Interviewer: The target is a dynein light chain from Hexamitinae: MNDSDQASQLHNPDPVVLFDARRVKAILHDALDRKFVQSQWTYDGNTAITKTKEVAKYVLNQLSDKDRRSEKQDPTYAQLGRYKCICQVYCQQLAGQGTRIATRELWNPSTDNLISETIQGKDFVAVGLFWYIYIE

The starting design is a 65-residue minibinder: MKRTIIQIITFRPPGEPPKVLELEIDLDKASTSEELSEELQRLLEEVRRELRASGFVFEQFAAVL

The predicted pose of the binder on its target:
């Protein structure tokens, strides 16, 4: 018997299933592509911080939009209150410099995860990192 | 059990040898998203100062929900 206090269209899915990797990757890619590539942006120190901020906030808004949750009854949004979500966006100029960012996590891999996307423009690379961490 | 994200940033500024920074984010220290956001902003600003002092050309931002 499904939980009757959640509309019949909603179920309490496994915490791992709440964040469909294909959907999160698509949101990350769309945000990066829209803000960095479709705008034909070339690296500019005056606007780079604004771009990274806009992408990070856009991604979290797409995953937490309560109007979208109530209208579309997406199971992912029904359980967002049980998670801390972090979106980090990084952008570097391709100017004879390089980086490697490695992460190591001490967490619960059955409920906590990292999903990332990378996009490259003509003179820059931008990376979006999304973590979700279950709150017990 | 302490939950942590560790970011190891290896970066090479133009014409310079590689450098390494380590960033530790304590996921259990902050009880609210606002507290986690404040901690992340503090940590990322420290990384930003170190990378920019070495001439590395980049920007970053993190948001928390």
């Amino acid at each position: 018997m499904n939980d009757s206090d959640q509309a019949s269209q909603l179920h309490n899915p496994d915490p791992v299933v709440l964040f469909d990797a294909r959907r999160v990757k698509a949101i990350l890619h769309d945000a990066l592509d829209r803000k960095f590539v479709q705008s034909q942006w070339t690296y500019d120190g005056n606007t780079a911080i604004t771009k990274t901020k806009e992408v990070a906030k856009y991604v979290l808004n797409q995953l937490s939009d309560k109007d979208r949750r109530s209208e579309k009854q997406d199971p992912t949004y029904a359980q967002l209150g049980r998670y801390k979500c972090i979106c980090q966006v990084y952008c570097q100029q391709l100017a004879g410099q390089g980086t490697r960012i490695a992460t190591r996590e001490l967490w619960n891999p059955s409920t906590d995860n990292l999903i990332s996307e990378t996009i490259q423009g003509k003179d820059f690379v931008a990376v979006g990192l999304f973590w979700y961490i279950y709150i017990e | 059990m302490k939950r942590t994200i560790i970011q190891i940033i290896t970066f090479r500024p133009p014409g310079e040898p590689p450098k390494v920074l380590e960033l530790e984010i304590d996921l259990d220290k902050a009880s609210t998203s606002e507290e986690l956001s404040e901690e992340l902003q503090r940590l990322l600003e420290e990384v930003r100062r170190e990378l920019r002092a070495s001439g590395f050309v980049f920007e970053q931002f993190a948001a928390v929900l």

Where do they meet?

Designer: The binder's first strand pairs with the target's G98 to L106 stretch, and its third strand with target C85 to Q93, beside the helix bearing T52, K53 and K57. The binder's own helix covers target I86. All structures and binding effects here are computed, not measured.

Interviewer: Round 1 mutates the binder from I to K at position 8, L to K at 27 and L to V at 36. Is the result stronger or weaker?

Designer: Much weaker, by prediction. In the parent, our best design so far, strand residue I8 pairs with target A102, loop residue L27 touches target I133, and helix residue L36 touches target I86. The mutant has no reliable placement. Charges at hydrophobic positions may be responsible, but the mutations can't be separated.

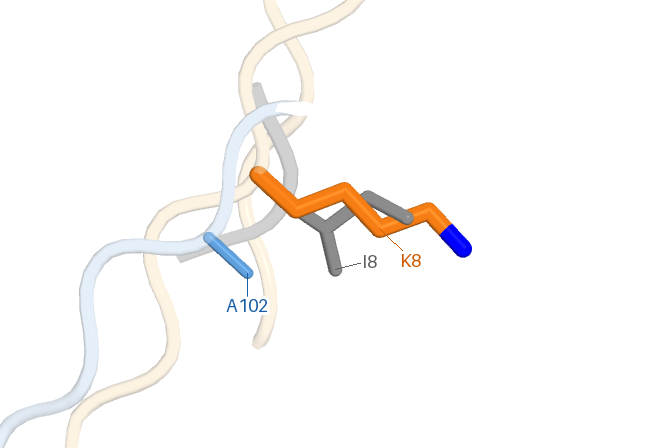
I to K at binder position 8 near target A102, with the old side chain gray, the new one orange and target residues blue. In every panel, a dashed line is a polar contact in that particular model; the text follows the consensus of the predictions, so the two can differ.

Interviewer: What does T to V at position 4, in the first strand, do to affinity?

Designer: It lowers the predicted affinity. V4 reaches target E105, W107 and W131 but lacks T4's backbone bond to target L106. The salt bridge to target D112 passes from binder R3 to K2. The added hydrophobic contact apparently doesn't make up for the disturbance.

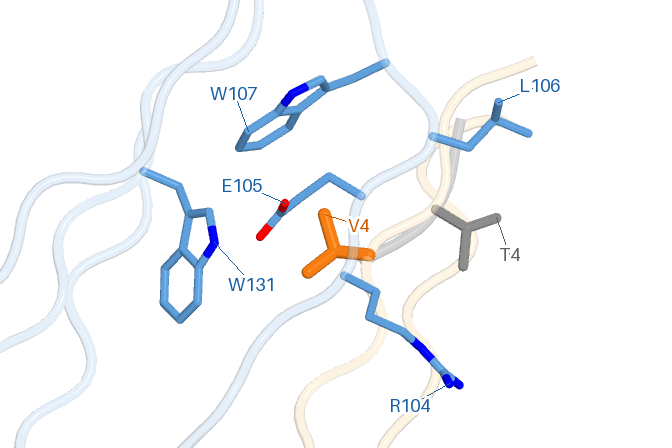
T to V at position 4, with target L106, W107 and W131.

Interviewer: Does A to I at position 62, in the third strand, improve the fit?

Designer: No, predicted binding is about unchanged. The larger side chain keeps target Q88 and adds target I86, while binder T4 loses its backbone bond to target L106. There seems to be room here, but no net reward, so the parent stays.

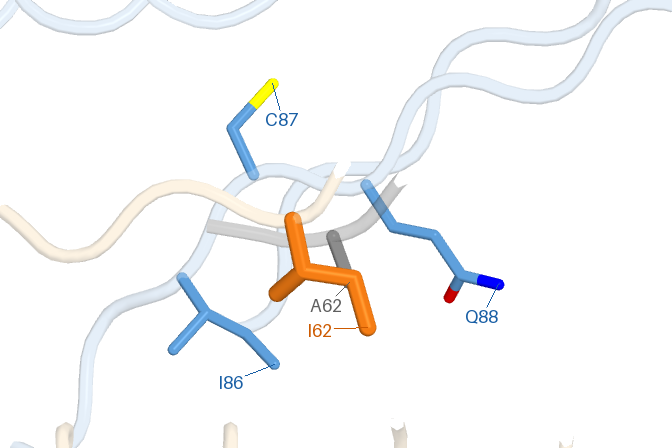
A to I at position 62, with target I86 and Q88.

Interviewer: After P to S at position 14 and A to F at 30, both in loops, how well does it bind?

Designer: Far less well, the prediction says. P14 rests against target Q97, whereas serine only grazes target G96. A30 has no steady contact, and phenylalanine merely brushes target K84. Losing proline may loosen its loop, but these small contact changes don't explain so large a drop.

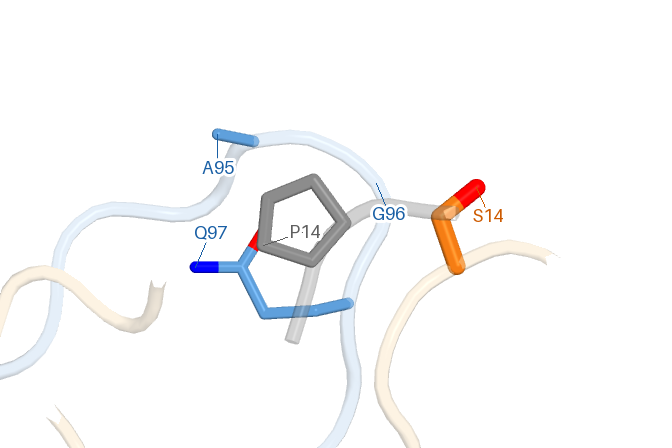
P to S at position 14, with target G96 and Q97.

Interviewer: Would L to M at position 40, in the helix, tighten or loosen the grip?

Designer: Tighten it, as modelled, and this becomes the parent. Both side chains lie against target I86, and binder A63 now also touches target K57. Flexible, unbranched methionine may settle more comfortably on that hydrophobic spot.

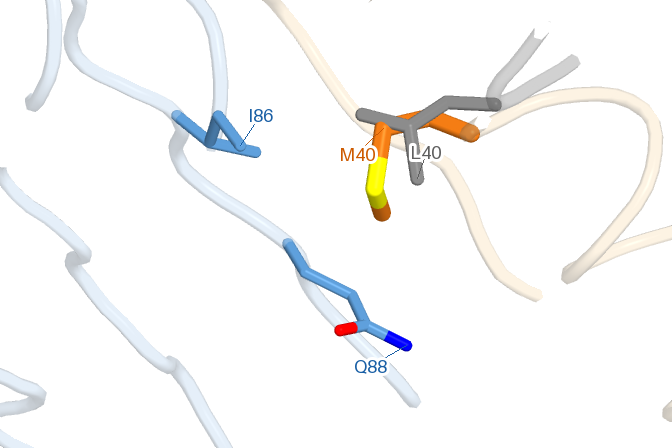
L to M at position 40, with target I86 and Q88.

Interviewer: With E to Y at position 59 and Q to H at 60, would you call it stronger or weaker?

Designer: Weaker, in the prediction. In the third strand, E59 touches target A48 and I49 and pairs with target C91, while Q60 lies on target Y90. Neither replacement holds a steady contact. The binder shifts, and its V57 loses the backbone bond to target Q93, suggesting that these rings together fit poorly.

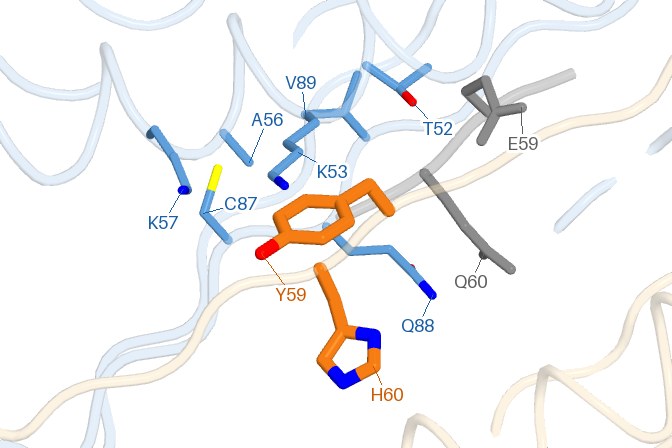
E to Y at position 59 and Q to H at 60, with the old binder laid onto the new pose near target T52, K53 and Q88.

Interviewer: What does Q to E at position 7, in the first strand, do to affinity?

Designer: Nothing meaningful; predicted affinity holds steady, and we keep the parent. Glutamate has nearly glutamine's shape, and it preserves both the hydrogen bond to target Q88 and the contact with target I101.

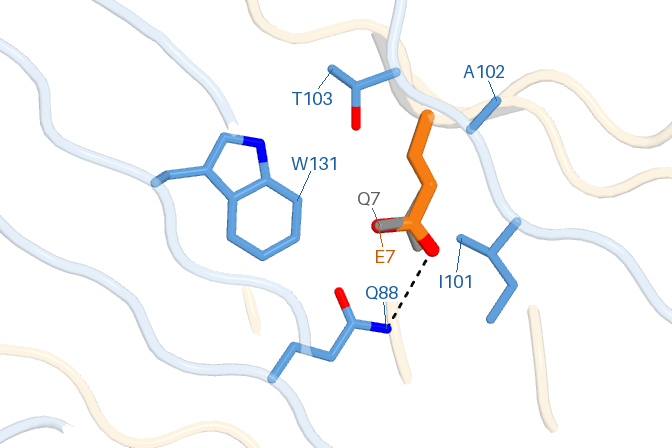
Q to E at position 7, with target Q88 and I101.

Interviewer: Round 8 combines T to I at position 4, V to Q at 57 and L to A at 65. Does the fit improve?

Designer: Yes, predicted binding improves, and all three carry forward. I4 settles against target W131, where T4 only skimmed target E105 to W107. Loop residue Q57 keeps valine's contacts with target Y43 and Q93 and adds a backbone hydrogen bond to target Q97. Terminal A65 gives up target S64 but keeps L60 and C85. Binder K2 replaces R3 beside target D112.

No single mutation can take the credit. Valine at position 4 also reached target W131 and was predicted weaker, so that contact alone seems insufficient.

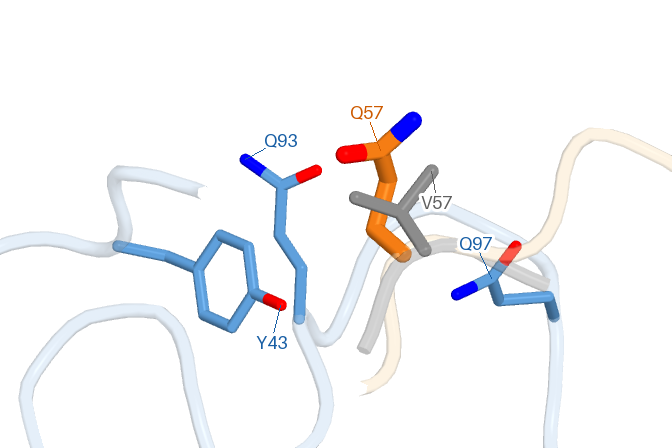
V to Q at position 57, with target Y43, Q93 and Q97.

Interviewer: After E to Q at position 22, F to L at 61 and A to L at 62, how well does it bind?

Designer: Probably far less well, going by the model. Position 22, in the second strand, has no steady contact either way. F61 spans target T52, K53 and K57, but leucine misses K57. L62 adds target I86, as isoleucine did without predicted harm. That casts suspicion on losing the ring at 61, without proving it.

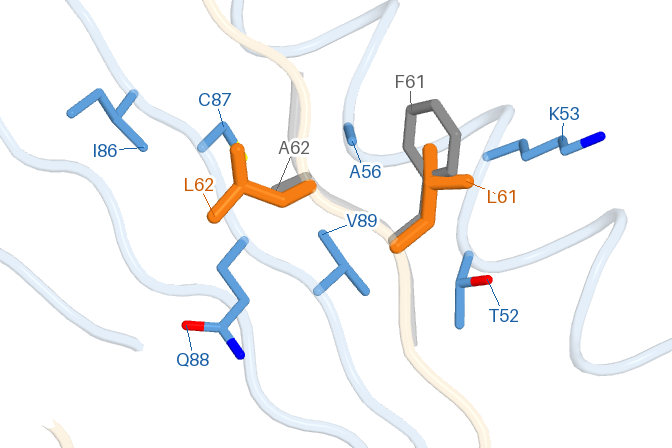
F to L at position 61 and A to L at 62, with target T52, K53, I86 and Q88.

Interviewer: Would F to Y at position 11, A to E at 63 and V to I at 64 tighten or loosen the grip?

Designer: They are predicted to loosen it. Loop residue 11 keeps its hold on target G98. In the third strand, E63 gains a salt bridge to target K57 but loses alanine's contact with target A56. I64 adds target K84, while binder L36 loses target I86. Larger side chains may crowd this end of the strand.

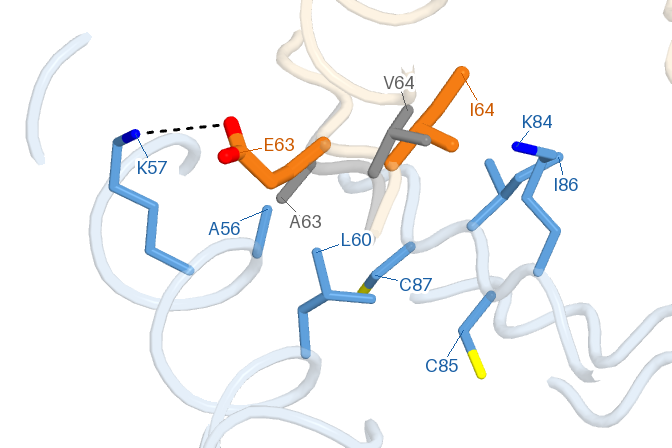
A to E at position 63 and V to I at 64, with target A56, K57, K84 and I86.

Interviewer: Is it stronger or weaker with T to D at position 32 and E to V at 59?

Designer: Weaker, as computed. Loop position 32 only grazes target K84 either way. V59 retains glutamate's contacts with target A48, I49 and C91, though binder F58 loses its backbone bond to target Y43. Position 59 may prefer a polar side chain, but the aspartate at 32 could also be responsible.

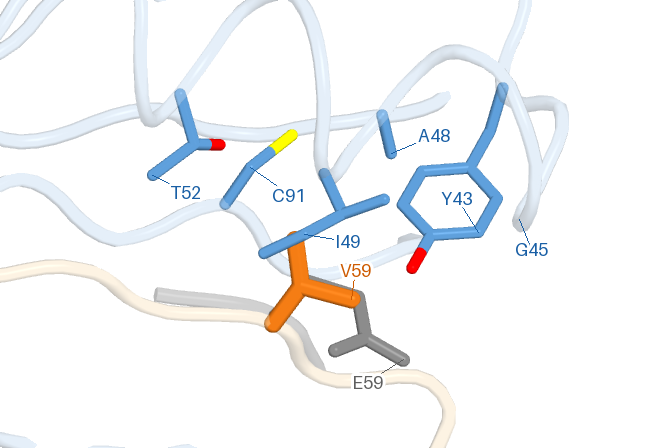
E to V at position 59, with target Y43, A48, I49 and C91.

Interviewer: What does S to D at position 33, in the helix, do to affinity?

Designer: Predicted affinity falls. Serine only brushes target K84, whereas aspartate forms a salt bridge with it. Elsewhere, binder F58 loses target T99. The contacts don't clearly explain the decline, though a salt bridge often barely repays the cost of stripping water from its charges.

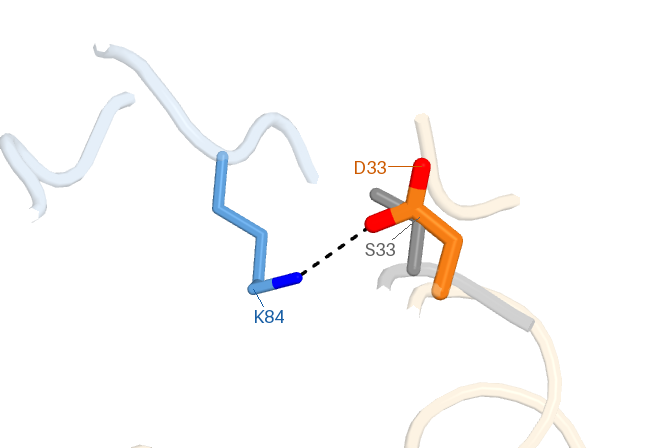
S to D at position 33, with target K84.

Interviewer: Do Q to E at position 7 and E to D at 59 improve the fit?

Designer: No, modelled binding stays about level, and the parent is kept. Position 7, which in this parent pairs with target A102, keeps that backbone bond. The shorter D59 loses target I49 but hydrogen-bonds to target Y43. Both acids seem acceptable at 59, whereas the designs carrying tyrosine or valine there fell back.

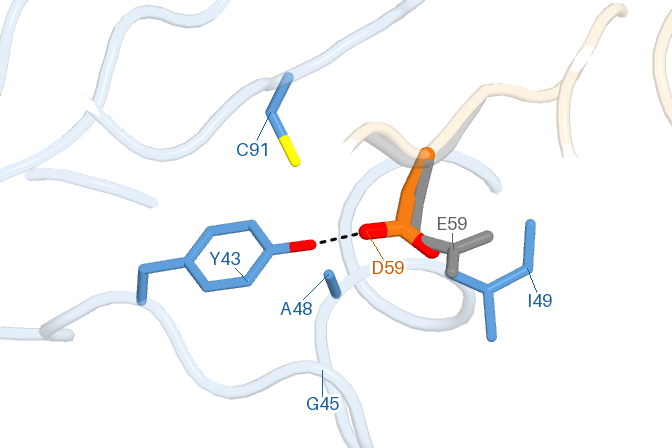
E to D at position 59, with target Y43, A48 and I49.

Interviewer: After I to L at position 6 and F to Y at both 56 and 58, how well does it bind?

Designer: Less well, by prediction. In the first strand, L6 keeps target W131 and adds T103. Loop residue 56 stays against target Q97. In the third strand, Y58 keeps target Y90 but trades T99 for Q92. The extra hydroxyls may be awkward to accommodate, though the contacts single out no cause.

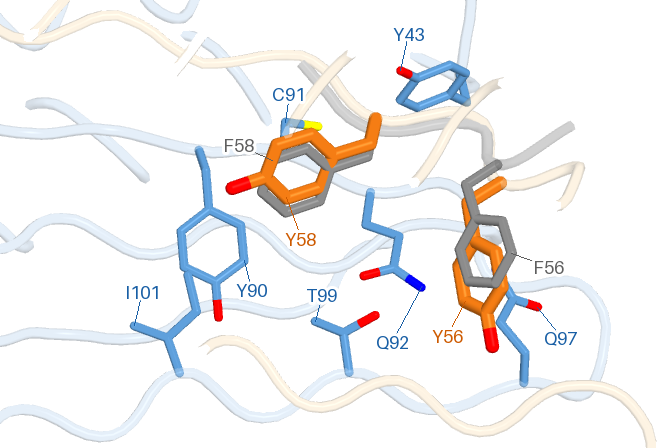
F to Y at positions 58 and 56, with target Y90, Q92, Q97 and T99.

Interviewer: Would L to V at position 27 and F to Q at 56 tighten or loosen the grip?

Designer: The model has them tightening it, so this is the new parent. V27 keeps target I133 and now touches target K84, also hydrogen-bonding to it through the backbone. Q56 exchanges the ring's contact with target Q97 for a hydrogen bond to target T99. Plausibly the smaller valine lets its loop draw closer and glutamine suits its polar surroundings, but either could supply the gain.

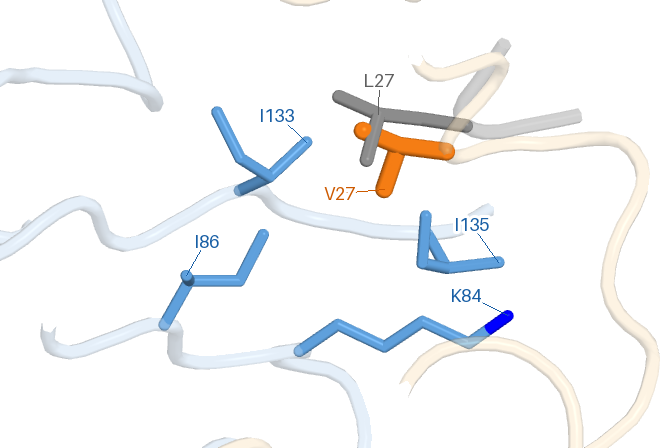
L to V at position 27, with target K84 and I133.

Interviewer: Stronger or weaker with I to Y at position 9, V to L at 27 and F to Y at 61?

Designer: Far weaker, in the model. First-strand Y9 keeps its backbone bond to target R100 and also leans against it. Returning to L27 forfeits target K84, as does binder A30. Y61 keeps phenylalanine's contacts. Losing the loop's hold may contribute, but the other mutations aren't cleared.

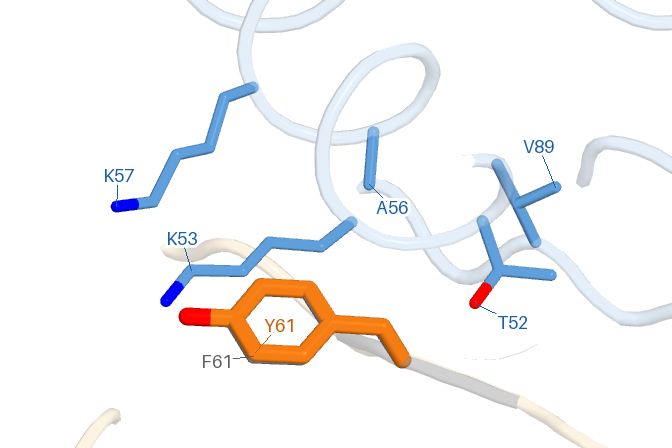
F to Y at position 61, with target T52, K53 and K57.

Interviewer: What do P to L at position 17, S to F at 54 and F to Y at 61 do to affinity?

Designer: They lower predicted affinity sharply. Loop position 17 and helix position 54 have no steady target contact before or after, though they could affect the fold. Y61 adds target A56, while binder K2 loses target I133. Every design replacing F61 has dropped steeply, which suggests phenylalanine fits especially well, although other mutations always came along.

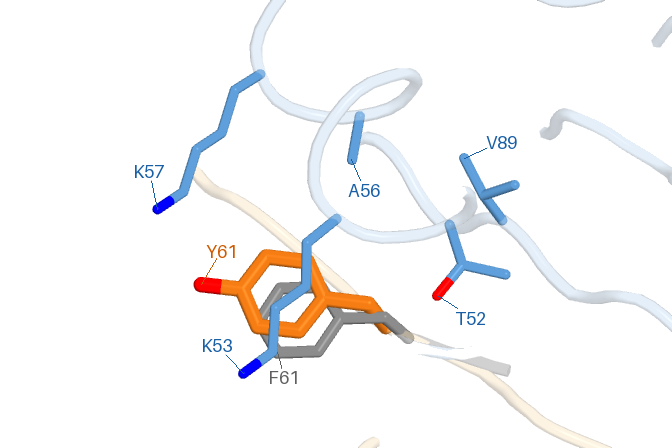
F to Y at position 61, with target T52, K53, A56 and K57.

Interviewer: Does K to Y at position 2, in the opening loop, improve the fit?

Designer: No, predicted binding worsens greatly. K2 lies along target W107 and I133, forms a salt bridge with target D112 and hydrogen-bonds to the backbone of target Y134. Tyrosine loses all that and only skims target L106. As the sole mutation, it is good evidence that this spot favors a long, flexible side chain with a positive tip.

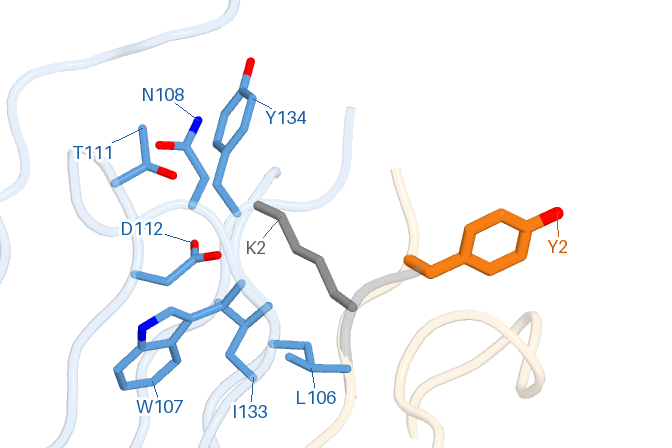
K to Y at position 2, with target L106, W107, D112, I133 and Y134.

Interviewer: After F to Y at position 11 and Q to I at 56, how well does it bind?

Designer: Less well, the prediction says. Y11 keeps target G98 but loses R100. I56 touches target Q93 and Q97 but cannot make glutamine's hydrogen bond to target T99. That bond may matter, yet tyrosine at 11 also appeared in an earlier setback, so the blame is unresolved.

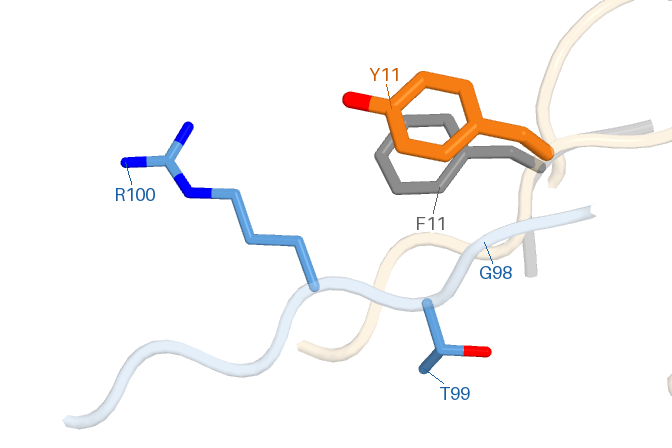
F to Y at position 11, with target G98 and R100.

Interviewer: Which design comes out best?

Designer: The one from round 15: MKRIIIQIITFRPPGEPPKVLELEIDVDKASTSEELSEEMQRLLEEVRRELRASGQQFEQFAAVA

It carries I4, V27, M40, Q56, Q57 and A65. It is predicted to bind far better than the start, with a confidently modelled interface.

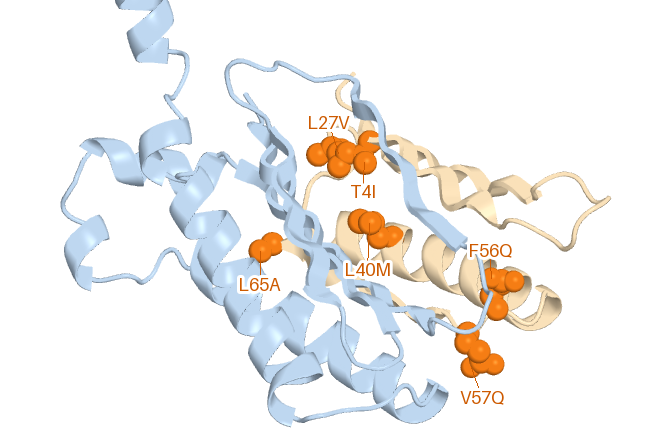
The whole final complex, with the target pale blue, the binder pale orange and side chains that differ from the start as orange spheres.

Interviewer: So what does this target want from a binder?

Designer: The predictions favor backbone pairing along both target strands. The binder's first strand ends up one residue out of its starting register, with positions 3, 5, 7, 9 and 11 paired, while 57, 59, 61, 63 and 65 hold the other edge.

For side chains, they favor lysine at 2 beside target W107 and D112, and methionine at 40 on target I86, each supported by a lone mutation. Less certainly, they favor phenylalanine at 61 against the target's helix, isoleucine at 4 on target W131, valine at 27 near target K84, glutamines at 56 and 57, an acid at 59 and alanines at 63 and 65.

They argue against tyrosine at 2 and, more tentatively, against swapping interface phenylalanines for tyrosine. They also discourage adding acids just to reach the target's lysines, since the designs with new salt bridges to target K57 or K84 are both predicted to bind less well.